# Fitting a helical minibinder to an M15A peptidase domain

The target is a Peptidase M15A C-terminal domain-containing protein from Gemmatimonadota: MFRTRLPLALLLVLPSTPLAAQSNGGDTQASIRSALSAAPASVAAHAAVMLPTGEMLREGTNGFVCIPDDPDVPNNAPMCLDAAWRELIDALMNQRAPRISGIGIAYMLQGDMPVSNVDPYATAPTADNAWIQSGDPHIMIVTSDAAALEGLSTDPDSGGPFVMWKGTPYAHIMVPTVPRPR

The starting design is a 69-residue minibinder: DEEEKRKRRKERFKKFLKKMKKYVREFLKKIKKKLDDGGEDSPEEIMKMIKNFINMMAWRFMRFLRSLA

This is the structural model for those sequences.
Amino acid sequence: MFRTRLPLALLLVLPSTPLAAQSNGGDTQASIRSALSAAPASVAAHAAVMLPTGEMLREGTNGFVCIPDDPDVPNNAPMCLDAAWRELIDALMNQRAPRISGIGIAYMLQGDMPVSNVDPYATAPTADNAWIQSGDPHIMIVTSDAAALEGLSTDPDSGGPFVMWKGTPYAHIMVPTVPRPR
Amino acid sequence: DEEEKRKRRKERFKKFLKKMKKYVREFLKKIKKKLDDGGEDSPEEIMKMIKNFINMMAWRFMRFLRSLA
Repeated sequence: MFRTRLPLALLLVLPSTPLAAQSNGGDTQASIRSALSAAPASVAAHAAVMLPTGEMLREGTNGFVCIPDDPDVPNNAPMCLDAAWRELIDALMNQRAPRISGIGIAYMLQGDMPVSNVDPYATAPTADNAWIQSGDPHIMIVTSDAAALEGLSTDPDSGGPFVMWKGTPYAHIMVPTVPRPR
Repeated sequence: DEEEKRKRRKERFKKFLKKMKKYVREFLKKIKKKLDDGGEDSPEEIMKMIKNFINMMAWRFMRFLRSLA
């Protein structure tokens, strides 16, 4: 906790010293670090960073927007989303079909929180909604070509790619990025 | 026990609502400042900011509910 204000002359201090007027700067840097941890370094280096409030902390050049972990939930789940995934989330939140062309990529290399594999709107487990932990690092892929999903597994425990929310407009491919214990 | 678990969930929910109120207040201040400054932002840009904020808050609320399960 740095309650002391640093005068302008302290701009000559090495960057390891936080400014008092930027006492929230530690939270900002932690937020940026969290957001960027969702994706490989090559993607994160060129991505925008946006706070959950919609404030852009930095612009990017590769079409990805990275969002830090939400401190209000216990799971560590930062994410980096391309335009198609941002459209998919917008469509989901507005109960409409997403307007996606081609393929969209999202990174969740820190994992996600528990979720239904079949019902995108479920908020709790039921006997029928295939509730999964989803805590493993993964990539999410959406395609405008629904037929491409037909041959893929829906089994989240198979260790390989599987389709989440199959049969809904929000169906997408979950791709584990770390081997699962057998 | 079950009563203590319900009490913890209620407390988490109260804290979450308090934080959401804070985020809304801060966002409304940001929008007011942009409107008062009369700056570079078009009405379309302001609406995009509002849509982004609403979607992000709805997304966070849904994920918070999932965390209570």

The target site combines a largely nonpolar patch (M50, P52, I67, M79, I89, M93), acidic residues (D70, D72, D90, D112) and a loop running from M113 to W131. The binder's second helix makes most of the contacts, while its first reaches toward target D72 and T53.

Every structure here is a computer model, and every verdict on binding is calculated rather than measured. Each mutant is built on the template, meaning the best design so far. Substitutions always refer to the binder, and target residues are labelled as such.

## Target T53 and the loop beyond M113

Problem: Does the F27Q/M57E mutant still hold onto the target as well as the template?

Solution: No, it is predicted to hold on less well. F27 in helix 1 and M57 in helix 2 both graze target T53, and neither polar replacement keeps a steady contact. The binder shifts, losing the W59 contact with target M79 and the R60 salt bridge to target D72. The old nonpolar side chains may help seat the helices.

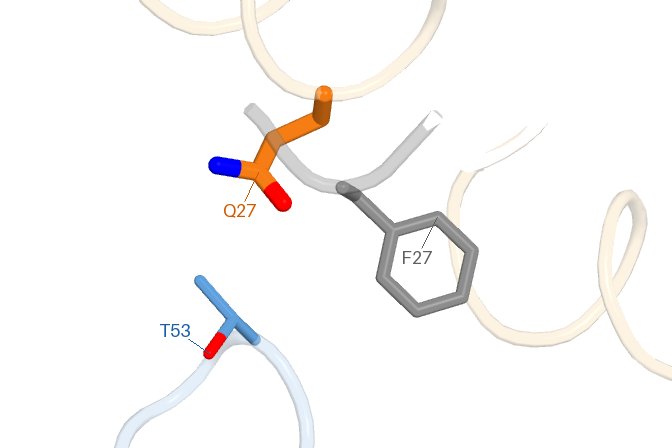
F27Q beside target T53, with the old side chain in gray, the new one in orange and target residues in blue. The close-ups each come from a single predicted structure, whose polar contacts are dashed; the text follows the consensus of the predictions, so the two can differ.

Problem: Is I54V/R66K a neutral change as far as binding goes?

Solution: No, it is predicted to be beneficial, and this mutant becomes the template. Position 54 in helix 2 has no steady target contact either way. Near that helix's end, R66 hydrogen-bonds to the backbone of target M113 and P114. Lysine bonds to target P120 and A122 instead, still packing against target M113 and T123. Its compact amine may suit those backbone carbonyls, although I54V could also contribute. Elsewhere, K30 pairs with target E55, and N52 settles against target M50 and G54.

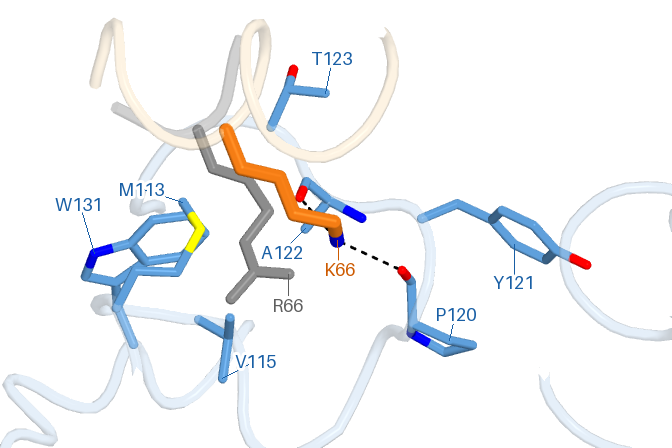
R66K among target M113, V115, P120, A122, T123 and W131.

## Around the target's aspartates

Problem: Should N55R/M57Y/R63F go into an affinity-maturation round?

Solution: No, it seems to undermine predicted binding severely. In the template's second helix, N55 hydrogen-bonds to target D90, M57 rests on target T53, and R63 forms a salt bridge with target D112. Phenylalanine cannot supply that charge, and the other replacements add bulk. The mutant cannot be placed reliably, so the cause remains uncertain.

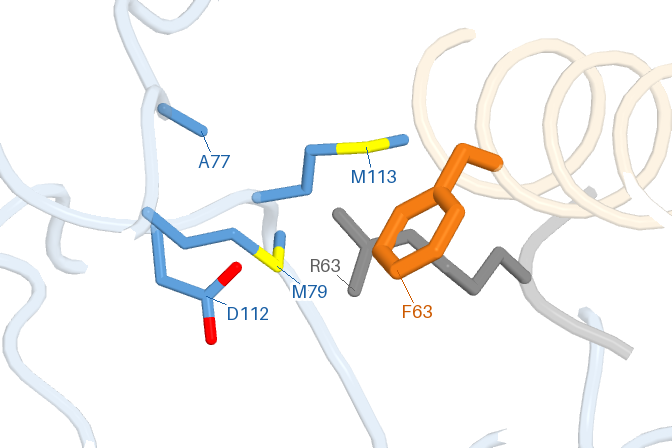
R63F near target A77, M79, D112 and M113.

Problem: How does F53Y/R63V affect recognition of the target?

Solution: Modelled recognition suffers badly. Both positions lie in helix 2, where F53 and its tyrosine replacement only brush target T53. V63 packs against target V73 and M113 but gives up the salt bridge to target D112. The binder moves, and N52 leaves target M50. Nonpolar contact appears a poor trade for the charge pair, though F53Y may share the blame.

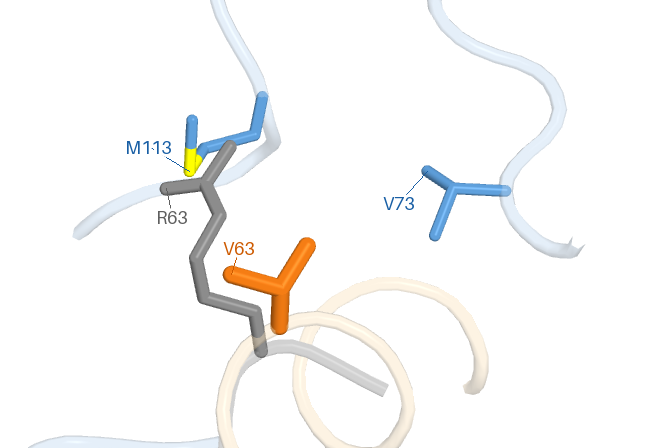
R63V beside target V73 and M113, with the old binder laid onto the new pose.

Problem: What is the effect of K19R/R60Y/R63F on binding?

Solution: It is predicted to be strongly unfavourable. In helix 1, R19 extends the lysine's pairing with target D72 to include D70. In helix 2, however, Y60 loses the salt bridges to both aspartates, while F63 trades its link to target D112 for packing on target M79. The pose shifts, and R12 and F16 leave target D72. Aromatic rings probably cannot make up for the missing charges.

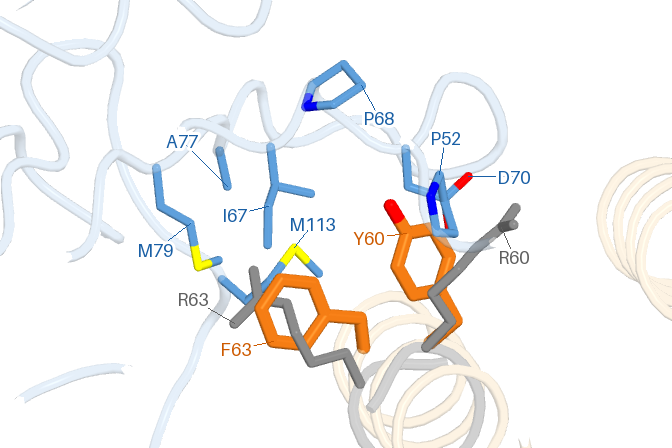
R60Y and R63F near target P52, I67, D70, M79 and M113.

## The target surface along helix 2

Problem: Compared with the template, does W59L/K66H have improved binding?

Solution: No, predicted binding declines. W59 spreads its broad ring over target M79, I89 and M93, which the smaller leucine only just reaches. H66 keeps a backbone hydrogen bond to target A122 but exchanges target P120 for P114. R63 also loses its salt bridge to target D112. A less well filled hydrophobic patch is one plausible explanation.

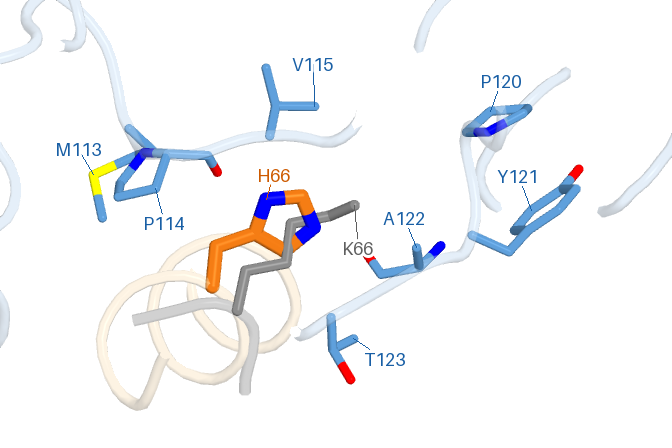
K66H beside target M113, P114, V115, P120, A122 and T123.

Problem: Does M56I/R63M/L65S keep its grip on the target?

Solution: No, the predicted grip is far weaker, and no dependable pose emerges. The template's flexible M56 nestles among target M50, P52, T53, G54 and I67, whereas L65 merely skims target T123. Branched isoleucine may fit differently, and serine favours helices less than leucine does. Methionine at 63 also removes the charge facing target D112.

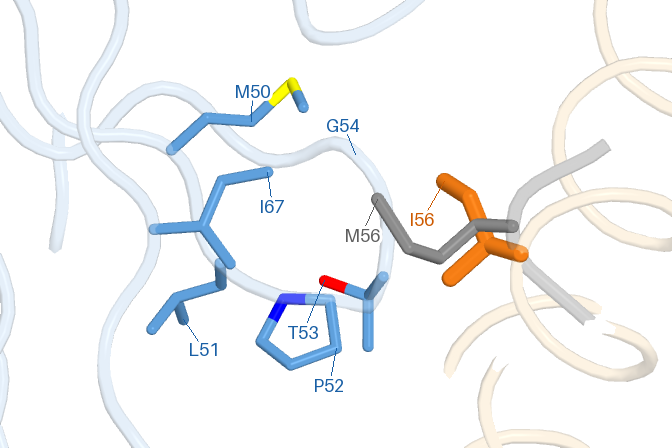
M56I among target M50, L51, P52, T53, G54 and I67.

Problem: Is R60D/R63Y neutral for binding?

Solution: No, it is predicted to be highly detrimental, and the mutant's position on the target is unresolved. The template's R60 pairs with target D70 and D72, so aspartate here would probably repel them. Tyrosine at 63 likewise cannot form a salt bridge with target D112.

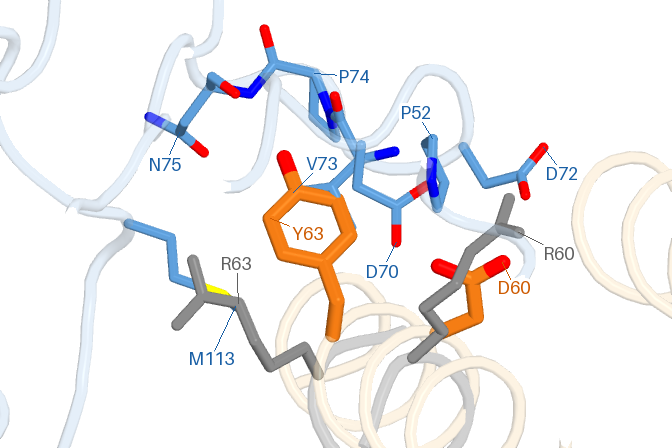
R60D and R63Y near target P52, D70, D72 and M113, with the mutant laid onto the earlier design's pose.

Problem: Does M56F/F64K belong in an affinity-maturation round?

Solution: No, predicted binding falls sharply, with no trustworthy pose to inspect. A rigid ring may not fit where M56 lies between target M50, P52 and I67. F64 packs against target D72, and although lysine looks like a natural partner for an aspartate, it does not rescue this mutant.

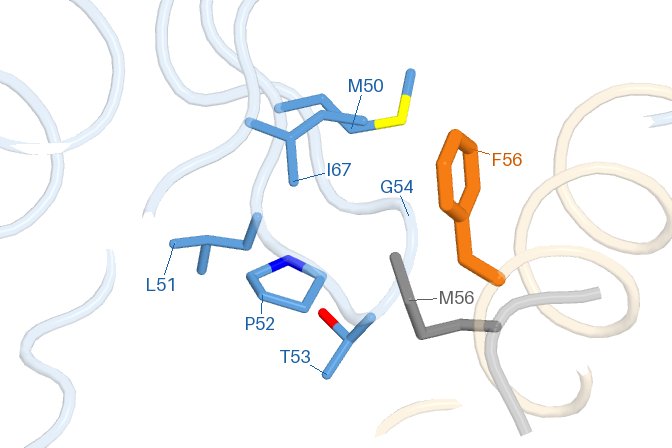
M56F among target M50, L51, P52, T53, G54 and I67.

## The flanks of the site and target M93

Problem: What does Y23F/K48E/F53W do to recognition?

Solution: Predicted recognition suffers. In helix 1, Y23 loses its faint touch on target D72 on becoming phenylalanine. In helix 2, position 48 has no steady contact with either charge, and W53, like F53, only grazes target T53. These small local differences explain little, but elsewhere K30 loses target E55 and N52 leaves target M50 and G54.

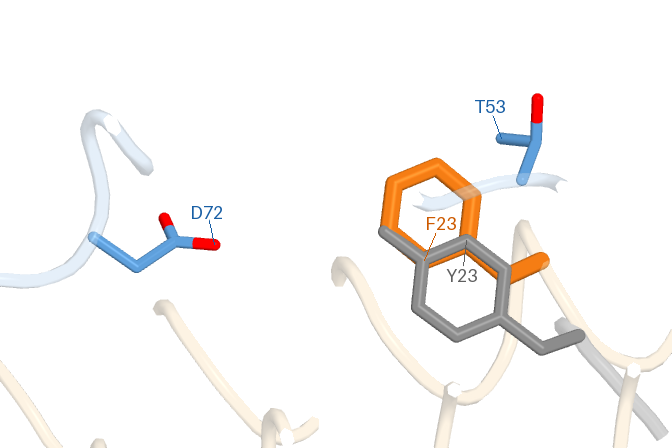
Y23F near target T53 and D72.

Problem: How would you characterise the effect of A58L/S67Q/A69E?

Solution: Unfavourable, as modelled binding weakens. In helix 2, L58 packs more fully on target M93 than alanine does, while Q67 contacts target P74 in place of V73. The terminal A69 sits against target A124 and W131, but glutamate only skims target T123 and A124. K66 also loses its packing on target T123. Small side chains may suit this end better.

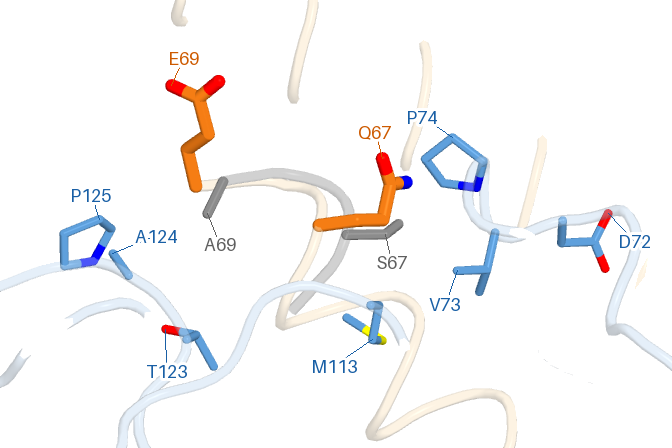
S67Q and A69E near target V73, P74, T123 and A124.

Problem: Does Y23N/L35I/N55F bind better than the template?

Solution: Yes, predicted binding improves, and this becomes the template. In helix 1, position 23 moves its light touch from target D72 to T53, and position 35 still has no steady contact. In helix 2, N55 gives up its hydrogen bond to target D90 for a ring that lies across target I89, D90 and M93. Covering that largely nonpolar surface is the likeliest benefit, though it is not tested alone. K48 also gains a salt bridge to target E59, while R60 loses its bridge to target D70.

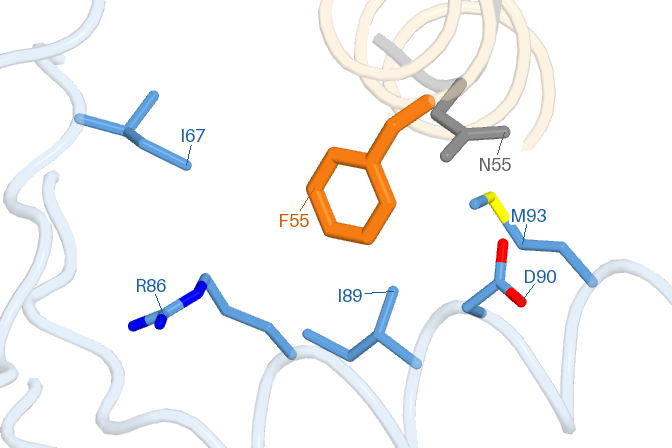
N55F beside target I67, R86, I89, D90 and M93.

## The target's D72 loop and nonpolar patch

Problem: Does K19P/S67N hold onto the target as well as the template?

Solution: No, its hold is expected to weaken. Proline removes the salt bridge from K19 to target D72 and probably disturbs helix 1. R12 and F64 lose that aspartate too. In helix 2, N67 only brushes target V73, where serine packs against it.

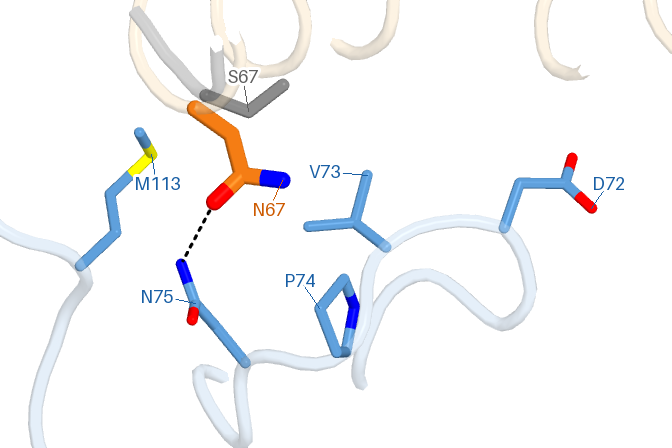
S67N near target D72, V73, P74, N75 and M113.

Problem: Is F53Y/F55M a neutral change?

Solution: No, the predicted loss of binding is large. Y53 packs more closely on target T53, but M55 retains only target D90, leaving target I89 and M93. K48 and N52 lose their target contacts as well. This fits a need for a broad ring at 55, although F53Y appears in both this and an earlier poorly rated mutant.

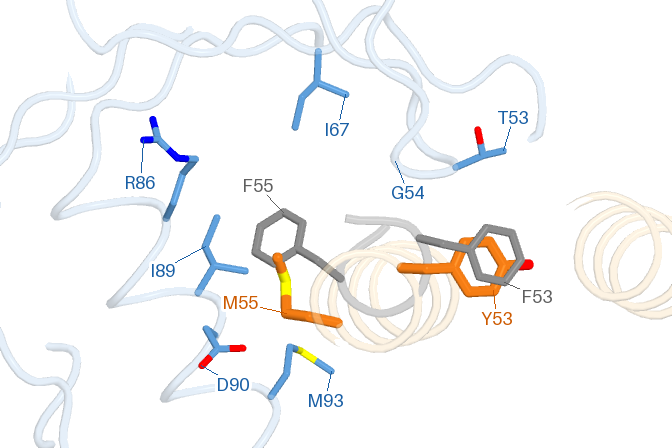
F55M and F53Y near target T53, G54, I89, D90 and M93.

Problem: Should K30Y/M56I/W59I go forward to affinity maturation?

Solution: No, it is predicted to undermine binding heavily. Y30 in helix 1 loses the lysine's slight contact with target E55. In helix 2, I56 keeps the same partners as methionine, but I59 reaches only target I89, abandoning target M79 and M93. As with W59L, shrinking the tryptophan seems a likely cause.

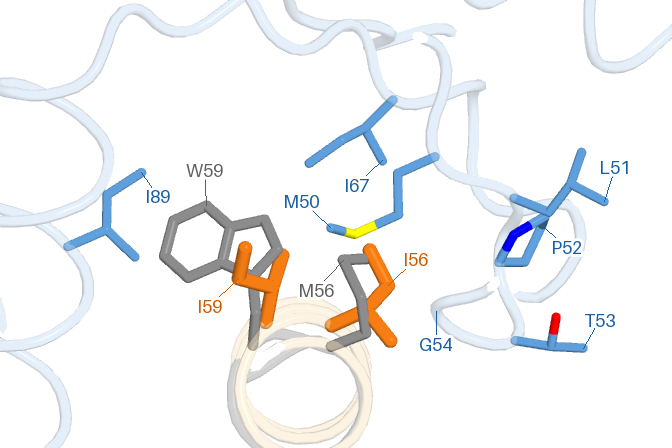
M56I and W59I among target M50, P52, G54, I67 and I89.

## What this target wants

The best design carries Y23N, L35I, I54V, N55F and R66K, and is predicted to bind far better than the starting design, in a confidently modelled pose: DEEEKRKRRKERFKKFLKKMKKNVREFLKKIKKKIDDGGEDSPEEIMKMIKNFVFMMAWRFMRFLKSLA

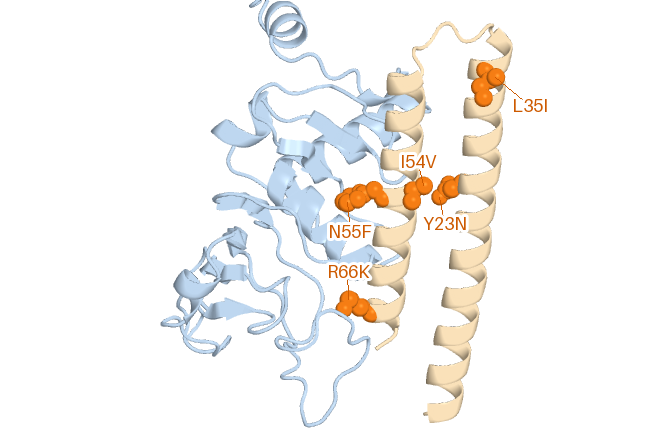
The final complex, with the target in pale blue, the binder in pale orange and side chains that differ from the start as orange spheres.

Because substitutions come in groups, the lessons for single positions are inferences. The predictions favour a hydrophobic centre on helix 2, with broad aromatics F55 and W59 over target I89 and M93, and flexible M56 against target M50, P52 and I67.

Around that centre they favour positive charges: K19 and R60 toward target D72, R63 toward target D112, and K66 toward the backbone of target P120 and A122. Small residues at 67 and 69 appear to suit the binder's end.

They argue against shrinking W59 or F55, adding an acid at 60, putting proline in helix 1, or replacing F53 with a larger aromatic. The most consistent warning concerns R63, since every mutant that replaces it is predicted to bind far worse.